# Designing a nanobody against a DUF971 protein

The target was a DUF971 domain-containing protein from a Dehalococcoidia bacterium.

Target sequence: MPHDNTISAIALNDGAVTITWADDTVSTLSAQYLRVNCACAECVEEWTNRKLLDPATVPTNLQAEDYLMVGKYAVQFLWSDGHYTGIYPFDMLRSLVDRQAASG

Starting nanobody (both chains numbered sequentially): QVQLVESGGGLVQAGGSLRLSCAASGRTSSYPFMGWFRQAPGKEREFVAVVLWHYDYTDYAHSVKGRFTISRDNAKNTVYLQMNSLKPEDTAVYYCAVWRFYSRRNSADYWGQGTQVTVSS

Computed backbone of the complex, before any changes:
């Protein structure tokens, strides 16, 4: 069955991003976790998928300062370290939630 | 700093087609959105289409949806606008643009020089 990863709401607070999905379930991810997993062209090399971002450079007190919805497709975050090029498709956010729970 | 070079504009009869190209150079990784705006005489510059680099997302102004297709060639840092079923109201200078934050408003960070598209009836 097709997986519906539509996001109905995002809340930013206290170094966390809280996602409300269309089925009203709620997921919480730390800003640091999201930032470390950024897949943009500044953080990941497109051709090799080599990680360009050194995770150690991401502050433990990182905040998500703002966000924008990119249609019904993705979320763009503005991080407190000034990084803004990260685009997180809804399916990617679901995968990050699942990965966090599995490592948990 | 990003440099944008448009090509492919011209004169075409209504119902015809044109393909615009925009080659980007410079620090393009800082600008995840690339696309097209247009400005007709006496009008404000308006959004036409956008594509994300490295993702399968596109969006269009209502007035061009179904007639125009934006696409990209990541290896060449080039974005294309295929314009089909052209109408006289599509007559405008078409500007390639890049921007940092998702927006359908005239808020691009860098602009090309523009290429004229003229659609005769």
């Amino acid at each position: 069955m097709p997986h519906d990863n539509t996001i109905s709401a995002i809340a930013l607070n206290d170094g966390a991003v809280t996602i409300t999905w269309a089925d009203d379930t709620v997921s919480t991810l730390s800003a640091q976790y999201l930032r470390v997993n950024c897949a943009c062209a500044e953080c990941v090399e497109e051709w090799t998928n080599r990680k360009l971002l050194d995770p150690a450079t991401v502050p433990t007190n990182l905040q998500a300062e703002d966000y924008l919805m990119v249609g019904k497709y993705a979320v763009q975050f503005l991080w407190s370290d000034g990084h803004y090029t990260g685009i997180y498709p809804f399916d990617m956010l679901r995968s990050l939630v699942d990965r966090q729970a599995a490592s948990g | 700093q990003v440099q944008l070079v448009e090509s492919g504009g011209g004169l075409v009869q209504a119902g015809g087609s044109l393909r615009l190209s925009c080659a980007a150079s410079g620090r393009t990784s800082s600008y995840p959105f690339m696309g097209w705006f247009r400005q007709a005489p006496g009008k404000e510059r308006e959004f036409v289409a956008v594509v994300l680099w490295h993702y399968d997302y596109t969006d269009y102004a209502h007035s061009v949806k179904g007639r125009f297709t934006i696409s990209r060639d990541n290896a060449k840092n080039t974005v294309y606008l295929q314009m089909n079923s052209l109408k006289p109201e599509d007559t405008a200078v078409y500007y390639c643009a890049v921007w940092r934050f998702y927006s359908r408003r005239n808020s691009a960070d860098y602009w090309g020089q523009g290429t004229q598209v003229t659609v005769s009836s």

All structures and effects described here are computed expectations and may not reflect real binding.

## The CDR loops and the target's hydrophobic strands

The first step paired Tyr57→Val in CDR2 with Phe101→Tyr in CDR3, and predicted binding worsened sharply. In the starting nanobody, Tyr57 lay against the target's Val70 and Tyr73, and Phe101 against its Leu68 and Tyr84. The variant had no reliable placement on the target. One mutation removed a ring and the other added a polar hydroxyl, but their effects could not be separated, and the starting design remained the current lead.

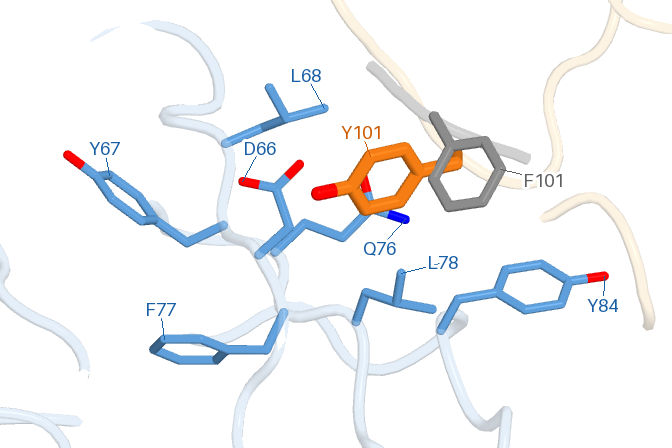
Phe101→Tyr near the target's Leu68, Gln76 and Tyr84, with the old side chain gray, the new one orange and target residues blue. Here and below, any dashes link polar atoms that lie close in one sampled model; the description keeps to bonds found in a majority of the models.

Phe33→Trp in CDR1, together with Leu52→Tyr in CDR2, was likely a major setback. Phe33 had rested on the target's Val70, Gln76 and Ile87, and Leu52 on that same Ile87. With both enlarged, no convincing complex emerged. Two bigger side chains may have crowded one patch, though either could have been responsible.

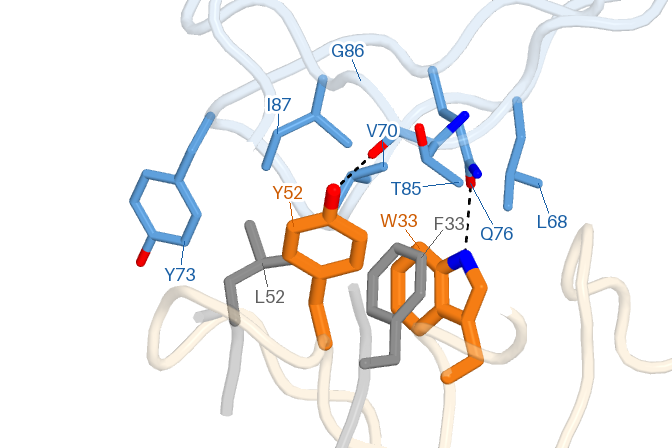
Phe33→Trp and Leu52→Tyr near the target's Val70, Tyr73, Gln76 and Ile87.

For predicted binding, Phe33→Leu on its own was very harmful. Leucine kept the position hydrophobic, yet the nanobody no longer settled into a clear orientation. Spanning the target's Val70, Gln76 and Ile87 seemed to depend on phenylalanine's size and flat shape as well as its oily character.

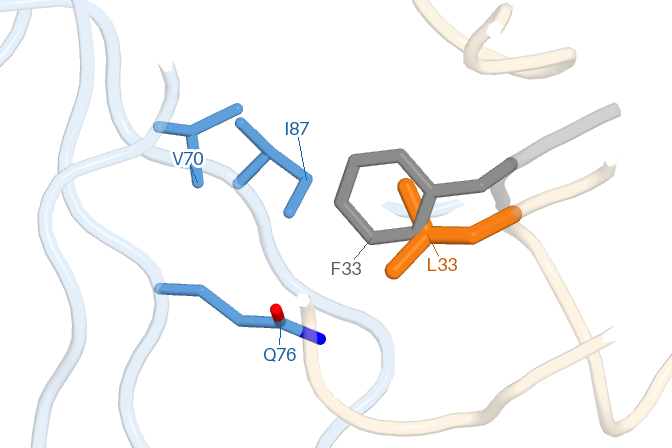
Phe33→Leu beside the target's Val70, Gln76 and Ile87.

## The acidic loop and the edges of the site

Trp53→Arg in CDR2 left the nanobody a stronger predicted binder, and this variant became the current lead. The tryptophan had made no consistent contact with the target, whereas arginine formed a salt bridge with the target's Glu46. The nanobody's Pro32 also gained contact with Ile87, while its framework residue Asn74 gave up a hydrogen bond to Glu46. The benefit plausibly came from putting a long, positive side chain within reach of an acidic loop.

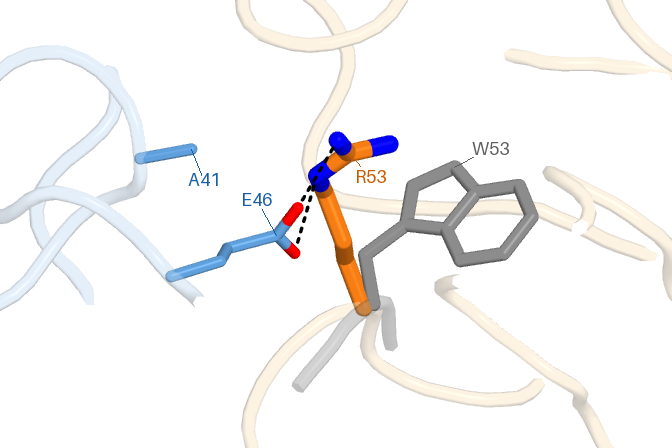
Trp53→Arg beside the target's Ala41 and Glu46.

If I had to sum up the prediction for Ser29→Arg plus Arg100→Leu, it would be "much worse." In CDR1, Ser29 had only grazed the target's Ala41, Glu42 and Thr85. In CDR3, Arg100 had leaned on the target's Tyr84 and hydrogen-bonded to Gln76 through the backbone. The variant yielded no trustworthy binding geometry, so it was unclear whether the added bulk at 29, the lost arginine at 100 or both did the damage.

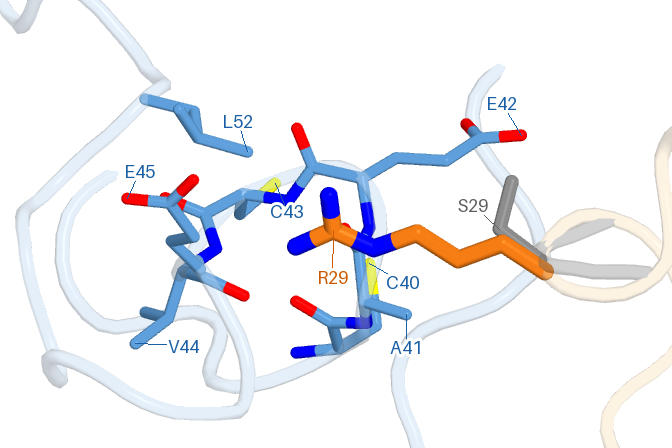
Ser29→Arg, laid onto the lead's pose, near the target's Ala41, Glu42 and Val44.

The next step combined Ser29→Thr with Tyr57→Trp, and predicted binding improved. Threonine, with its extra methyl group, made proper contact with the target's Ala41, which serine had only brushed. Tryptophan offered a broader ring to the same Val70 and Tyr73 that tyrosine had covered.

The nanobody's Ala75 lost contact with the target's Trp47, and its Tyr102 lost a backbone hydrogen bond to Gln76. Better nonpolar packing may have outweighed these losses, but neither mutation could be credited alone. Both were carried forward.

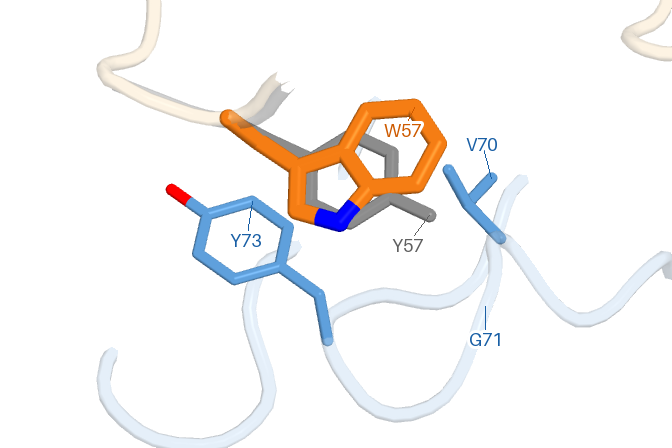
Tyr57→Trp beside the target's Val70, Gly71 and Tyr73.

## Aromatic contacts and the rim of CDR1

Phe101→Tyr, this time alone, was likely a severe setback. The phenylalanine sat against the target's Leu68, Gln76 and Tyr84, and with tyrosine there was no dependable model of the complex. The only chemical difference was a hydroxyl, which may have been too bulky or too costly to strip of water. This mutation might have been enough to explain the first step's result.

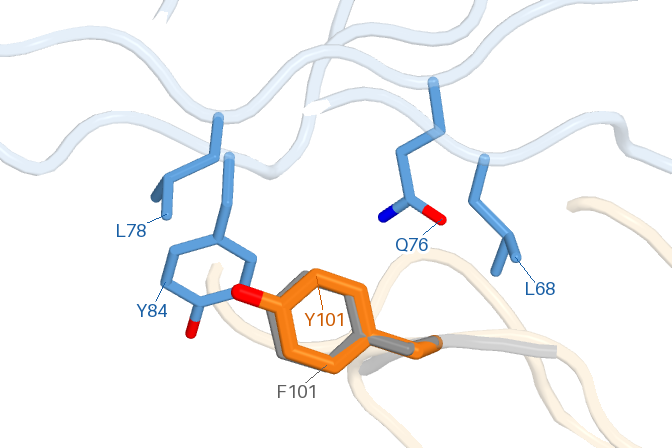
Phe101→Tyr among the target's Leu68, Gln76, Leu78 and Tyr84.

For modelled binding, Tyr55→Ile in CDR2 was harmful. Tyr55 had done two jobs, lying against the target's Tyr73, Ile87 and Pro89 and hydrogen-bonding to the Ile87 backbone. Isoleucine kept the packing partners but had no polar group to supply the bond.

The surroundings shifted too. The nanobody's His54 left Ala41 for the target's Ala39 and Gly86 and made its own bond to the Ile87 backbone, while Pro32 lost contact with Ile87 and Leu52 with Tyr73. That rearrangement apparently did not make up for the tyrosine.

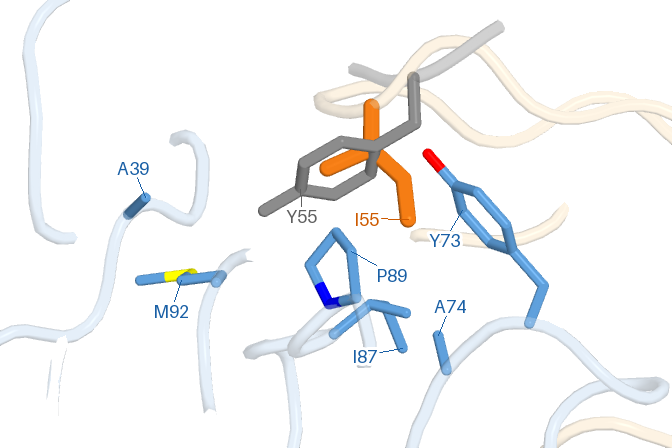
Tyr55→Ile beside the target's Tyr73, Ile87 and Pro89.

Ser30→Ala in CDR1 left the nanobody with stronger predicted binding and joined the current lead. Serine had hydrogen-bonded to the target's Glu42 and, through the backbone, to Tyr84. Alanine kept only the backbone bond, so the contacts did not explain the gain. One possibility is that the serine's bond was worth little, since polar groups at an interface's edge can bond to water just as well.

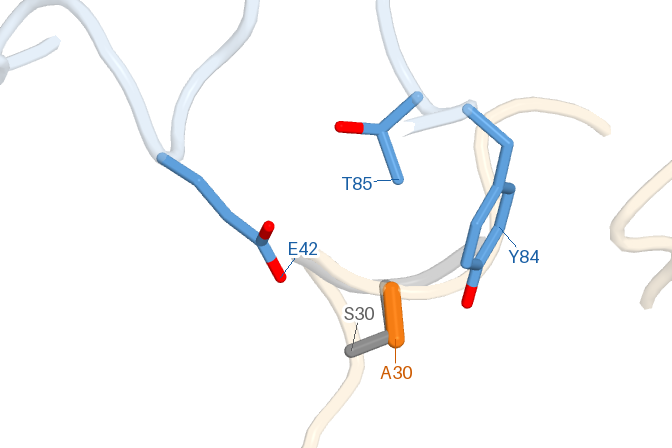
Ser30→Ala near the target's Glu42, Tyr84 and Thr85.

My verdict on Pro32→Arg with Tyr55→Asn, as computed, was "far worse." Pro32 had fitted against the target's Thr85 and Ile87, next to Tyr55's patch of Tyr73, Ile87 and Pro89. The double mutant found no clear place to sit. Both replacements brought strongly polar groups to a largely nonpolar surface, and losing proline may have loosened CDR1, but their shares of the loss were unknown.

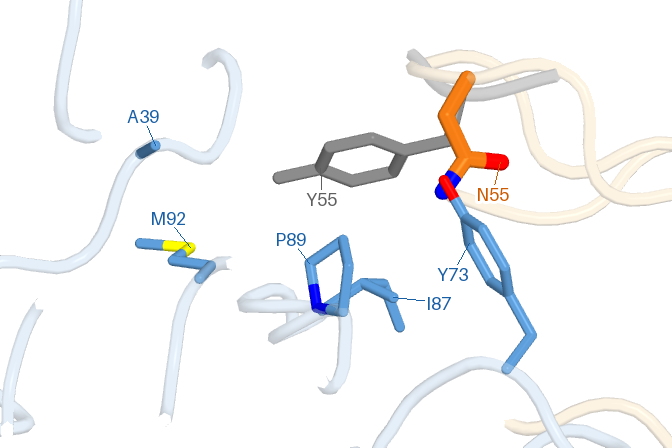
Tyr55→Asn, laid onto the lead's pose, near the target's Tyr73, Ile87 and Pro89.

With Phe101→Met, predicted binding worsened. Methionine still reached the target's Leu68 and Gln76 but lost Tyr84. A flexible hydrophobic chain seemed only a partial substitute for a flat ring against that aromatic neighbor. A salt bridge appeared between the nanobody's Arg27 and the target's Glu42, but it did not rescue the variant.

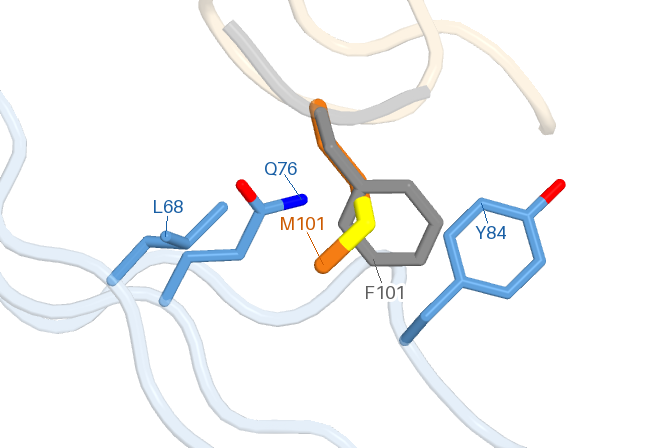
Phe101→Met beside the target's Leu68, Gln76 and Tyr84.

Tyr55→Thr was likely a large step backward, and the model could no longer place the nanobody with confidence. Threonine has a hydroxyl, but it is probably too short to cover the target's Tyr73, Ile87 and Pro89 or to reach the backbone as tyrosine did. It fared worse than isoleucine had on the previous lead, suggesting that hydrophobic bulk was an important part of Tyr55's role.

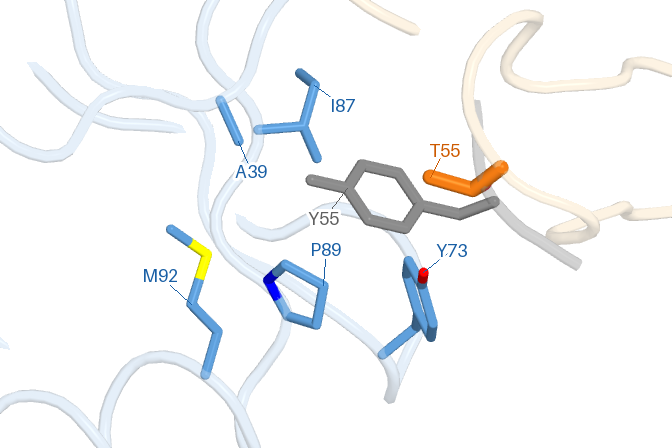
Tyr55→Thr beside the target's Tyr73, Ile87 and Pro89.

## Where CDR2 and CDR3 meet the target

For binding, His54→Trp in CDR2 was predicted to be harmful. Histidine had touched the target's Ala41 and Glu46 and hydrogen-bonded to the latter. Tryptophan lay against Cys40, Ala41 and Thr85 instead, and the neighboring Arg53 lost its salt bridge to Glu46. The nanobody's Arg27 paired with Glu42 and its Asn74 met Trp47, but the large ring appeared to disrupt more than it added.

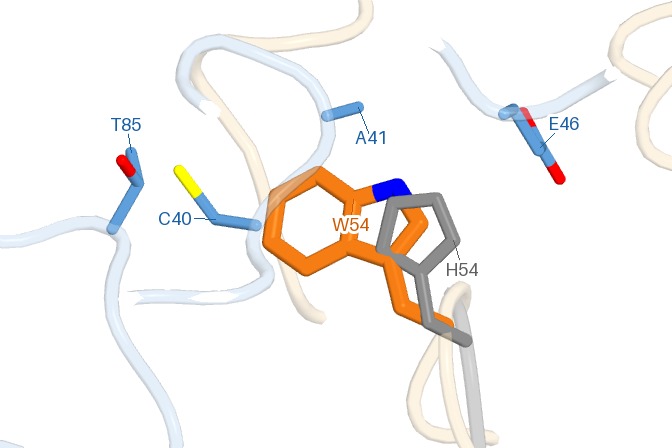
His54→Trp near the target's Cys40, Ala41, Glu46 and Thr85.

Phe101→His left the nanobody a much weaker binder in the prediction. Histidine kept contact with the target's Leu68 and Tyr84 but not Gln76. Elsewhere, the nanobody's Pro32 lost Ile87 and its Arg27 again paired with Glu42. Being aromatic was evidently not enough: a smaller, polar ring seemed to suit this site even less than nonpolar methionine.

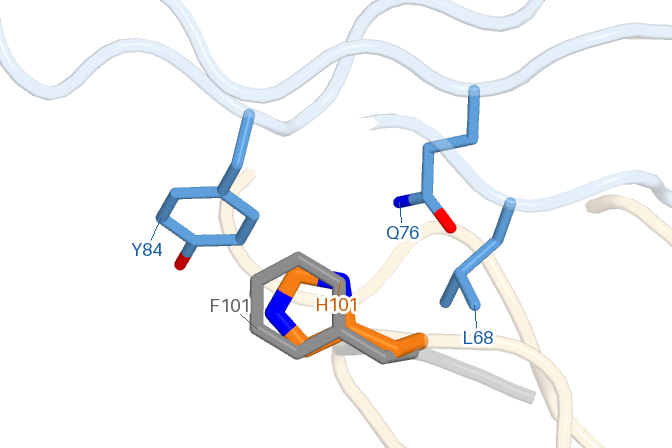
Phe101→His beside the target's Leu68, Gln76 and Tyr84.

Put briefly, the prediction for Tyr102→Asn in CDR3 was "much worse," with no credible docked arrangement. Tyr102 only skimmed the target's Gln76 in the current lead, so its direct contacts could not account for such a loss. The ring may have helped hold CDR3 in shape, positioning Arg100 and Phe101 beside it.

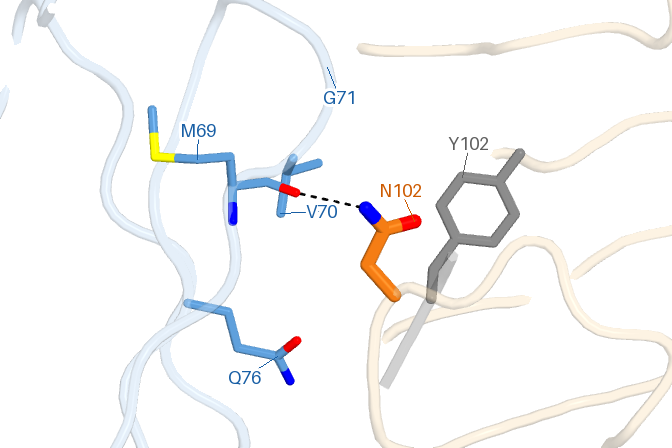
Tyr102→Asn near the target's Met69, Val70, Gly71 and Gln76.

Leu52→Tyr came next, now by itself, and predicted binding worsened greatly. Leucine had nestled against the target's Tyr73 and Ile87, whereas the tyrosine variant had no well-defined bound position. The space probably could not take a longer, rigid side chain with a polar tip. This also meant that the earlier pairing with Phe33→Trp revealed little about tryptophan at 33.

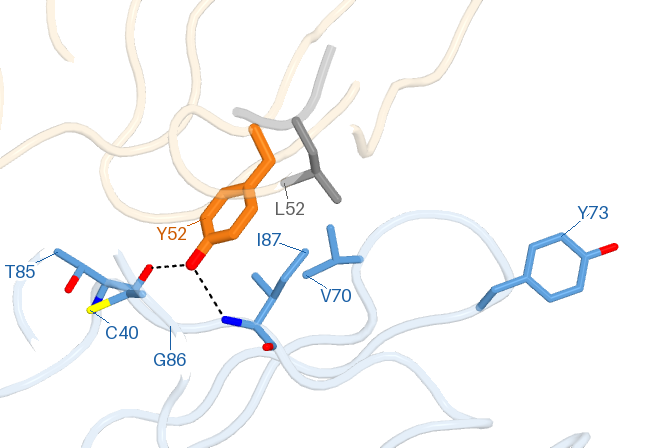
Leu52→Tyr near the target's Val70, Tyr73 and Ile87.

Phe101→Tyr, repeated on the lead that now carried Ala30, was again likely a major setback. This time there was a complex to inspect. Tyrosine kept the target's Leu68 and Tyr84 but traded Gln76 for Leu78, while the nanobody's Tyr102 gained Val70 and its His54 lost the hydrogen bond to Glu46. A tyrosine reaching toward another leucine fitted the idea of a polar tip in unwelcoming, nonpolar surroundings.

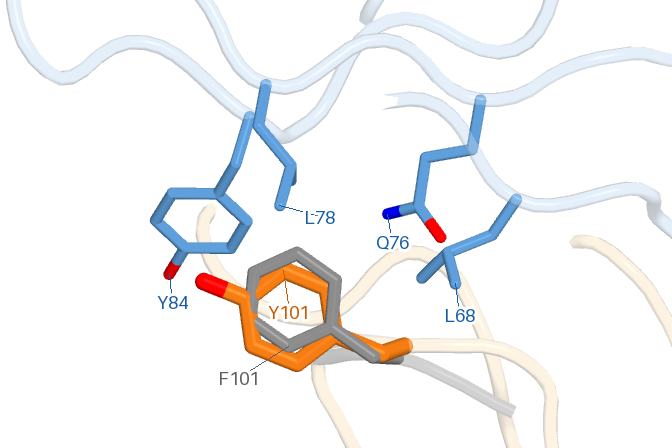
Phe101→Tyr on the Ala30 lead, among the target's Leu68, Gln76, Leu78 and Tyr84.

For predicted binding, His54→Asp was beneficial, and the variant became the current lead. Aspartate gave up histidine's packing on the target's Ala41 and Glu46, along with the hydrogen bond, and put a negative charge close to Glu46, which would normally be unfavorable.

The nanobody's Arg53 kept its salt bridge, and Arg27 gained one with Glu42. However, that new bridge had also appeared in variants that fared worse, so the contacts did not fully explain the result. A smaller residue may have let the loop settle more comfortably, with Arg53 tempering the repulsion.

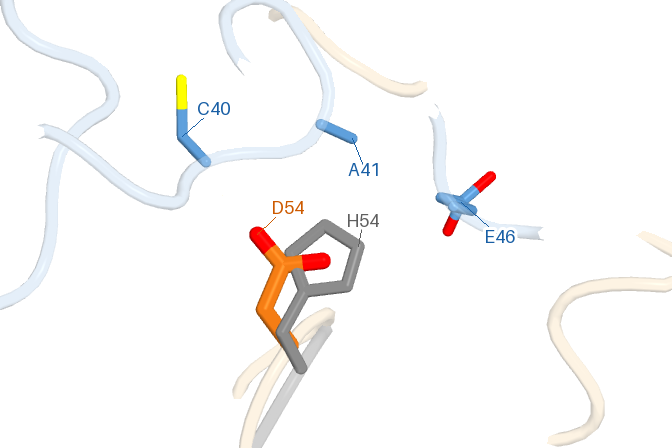
His54→Asp near the target's Cys40, Ala41 and Glu46.

Asp54→Phe combined with Trp57→Tyr left the nanobody a far weaker predicted binder. Phenylalanine removed the clash of charges and lay against the target's Cys40, Ala41 and Glu46. Tyrosine still covered Val70 and Tyr73, and the nanobody's Tyr102 gained Val70, so the contacts alone gave no reason for the drop. The result echoed that of tryptophan at 54, but the smaller ring at 57 could also have contributed.

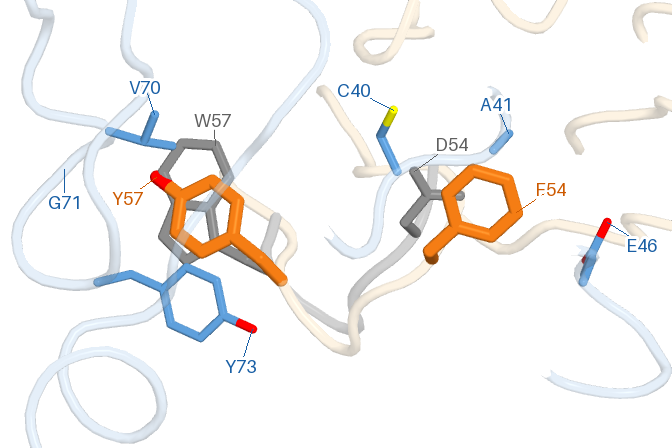
Asp54→Phe and Trp57→Tyr near the target's Cys40, Ala41, Glu46, Val70 and Tyr73.

## The whole interface

The best design carried Ser29→Thr, Ser30→Ala, Trp53→Arg, His54→Asp and Tyr57→Trp. It was predicted to bind far better than the starting nanobody, with a confidently modelled interface.

Its sequence: QVQLVESGGGLVQAGGSLRLSCAASGRTTAYPFMGWFRQAPGKEREFVAVVLRDYDWTDYAHSVKGRFTISRDNAKNTVYLQMNSLKPEDTAVYYCAVWRFYSRRNSADYWGQGTQVTVSS

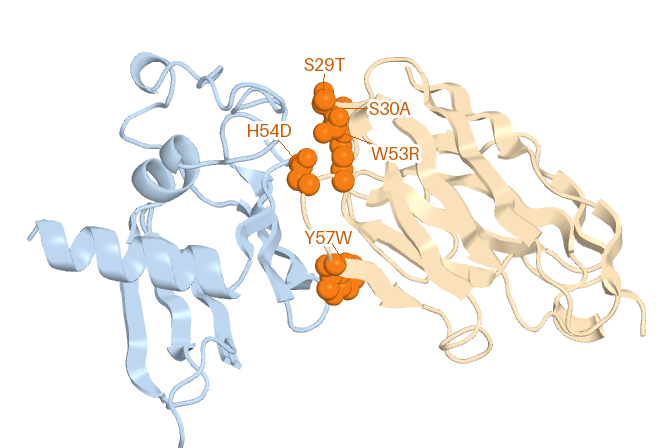
The final complex, with the target pale blue, the nanobody pale orange and the side chains that differ from the start shown as orange spheres.

The predictions favored a closely fitted hydrophobic core on the target's strands. That meant the nanobody's Phe33 across Val70, Gln76 and Ile87, a compact Leu52 against Tyr73 and Ile87, and a nonpolar Phe101 ring against Leu68, Gln76 and Tyr84. Tyr55 supplied both packing and a hydrogen bond to the target's backbone. Tyr102 was worth keeping despite its slight contact. Pro32, Arg100 and Trp57 also lined the interface, though they were never changed in isolation.

At the target's acidic loop, the predictions favored well-placed arginines, with the nanobody's Arg53 on Glu46 and Arg27 on Glu42, and small residues around them: Thr29, Ala30 and Asp54. Asp54's advantage was the least understood and was no general argument for putting like charges together.

The changes to avoid, by these predictions, were a polar ring or flexible chain at 101, leucine at 33, tyrosine at 52, smaller side chains at 55 or 102, and large aromatics at 54. The gains came around the edges of the site, while every single substitution in the core lowered expected binding.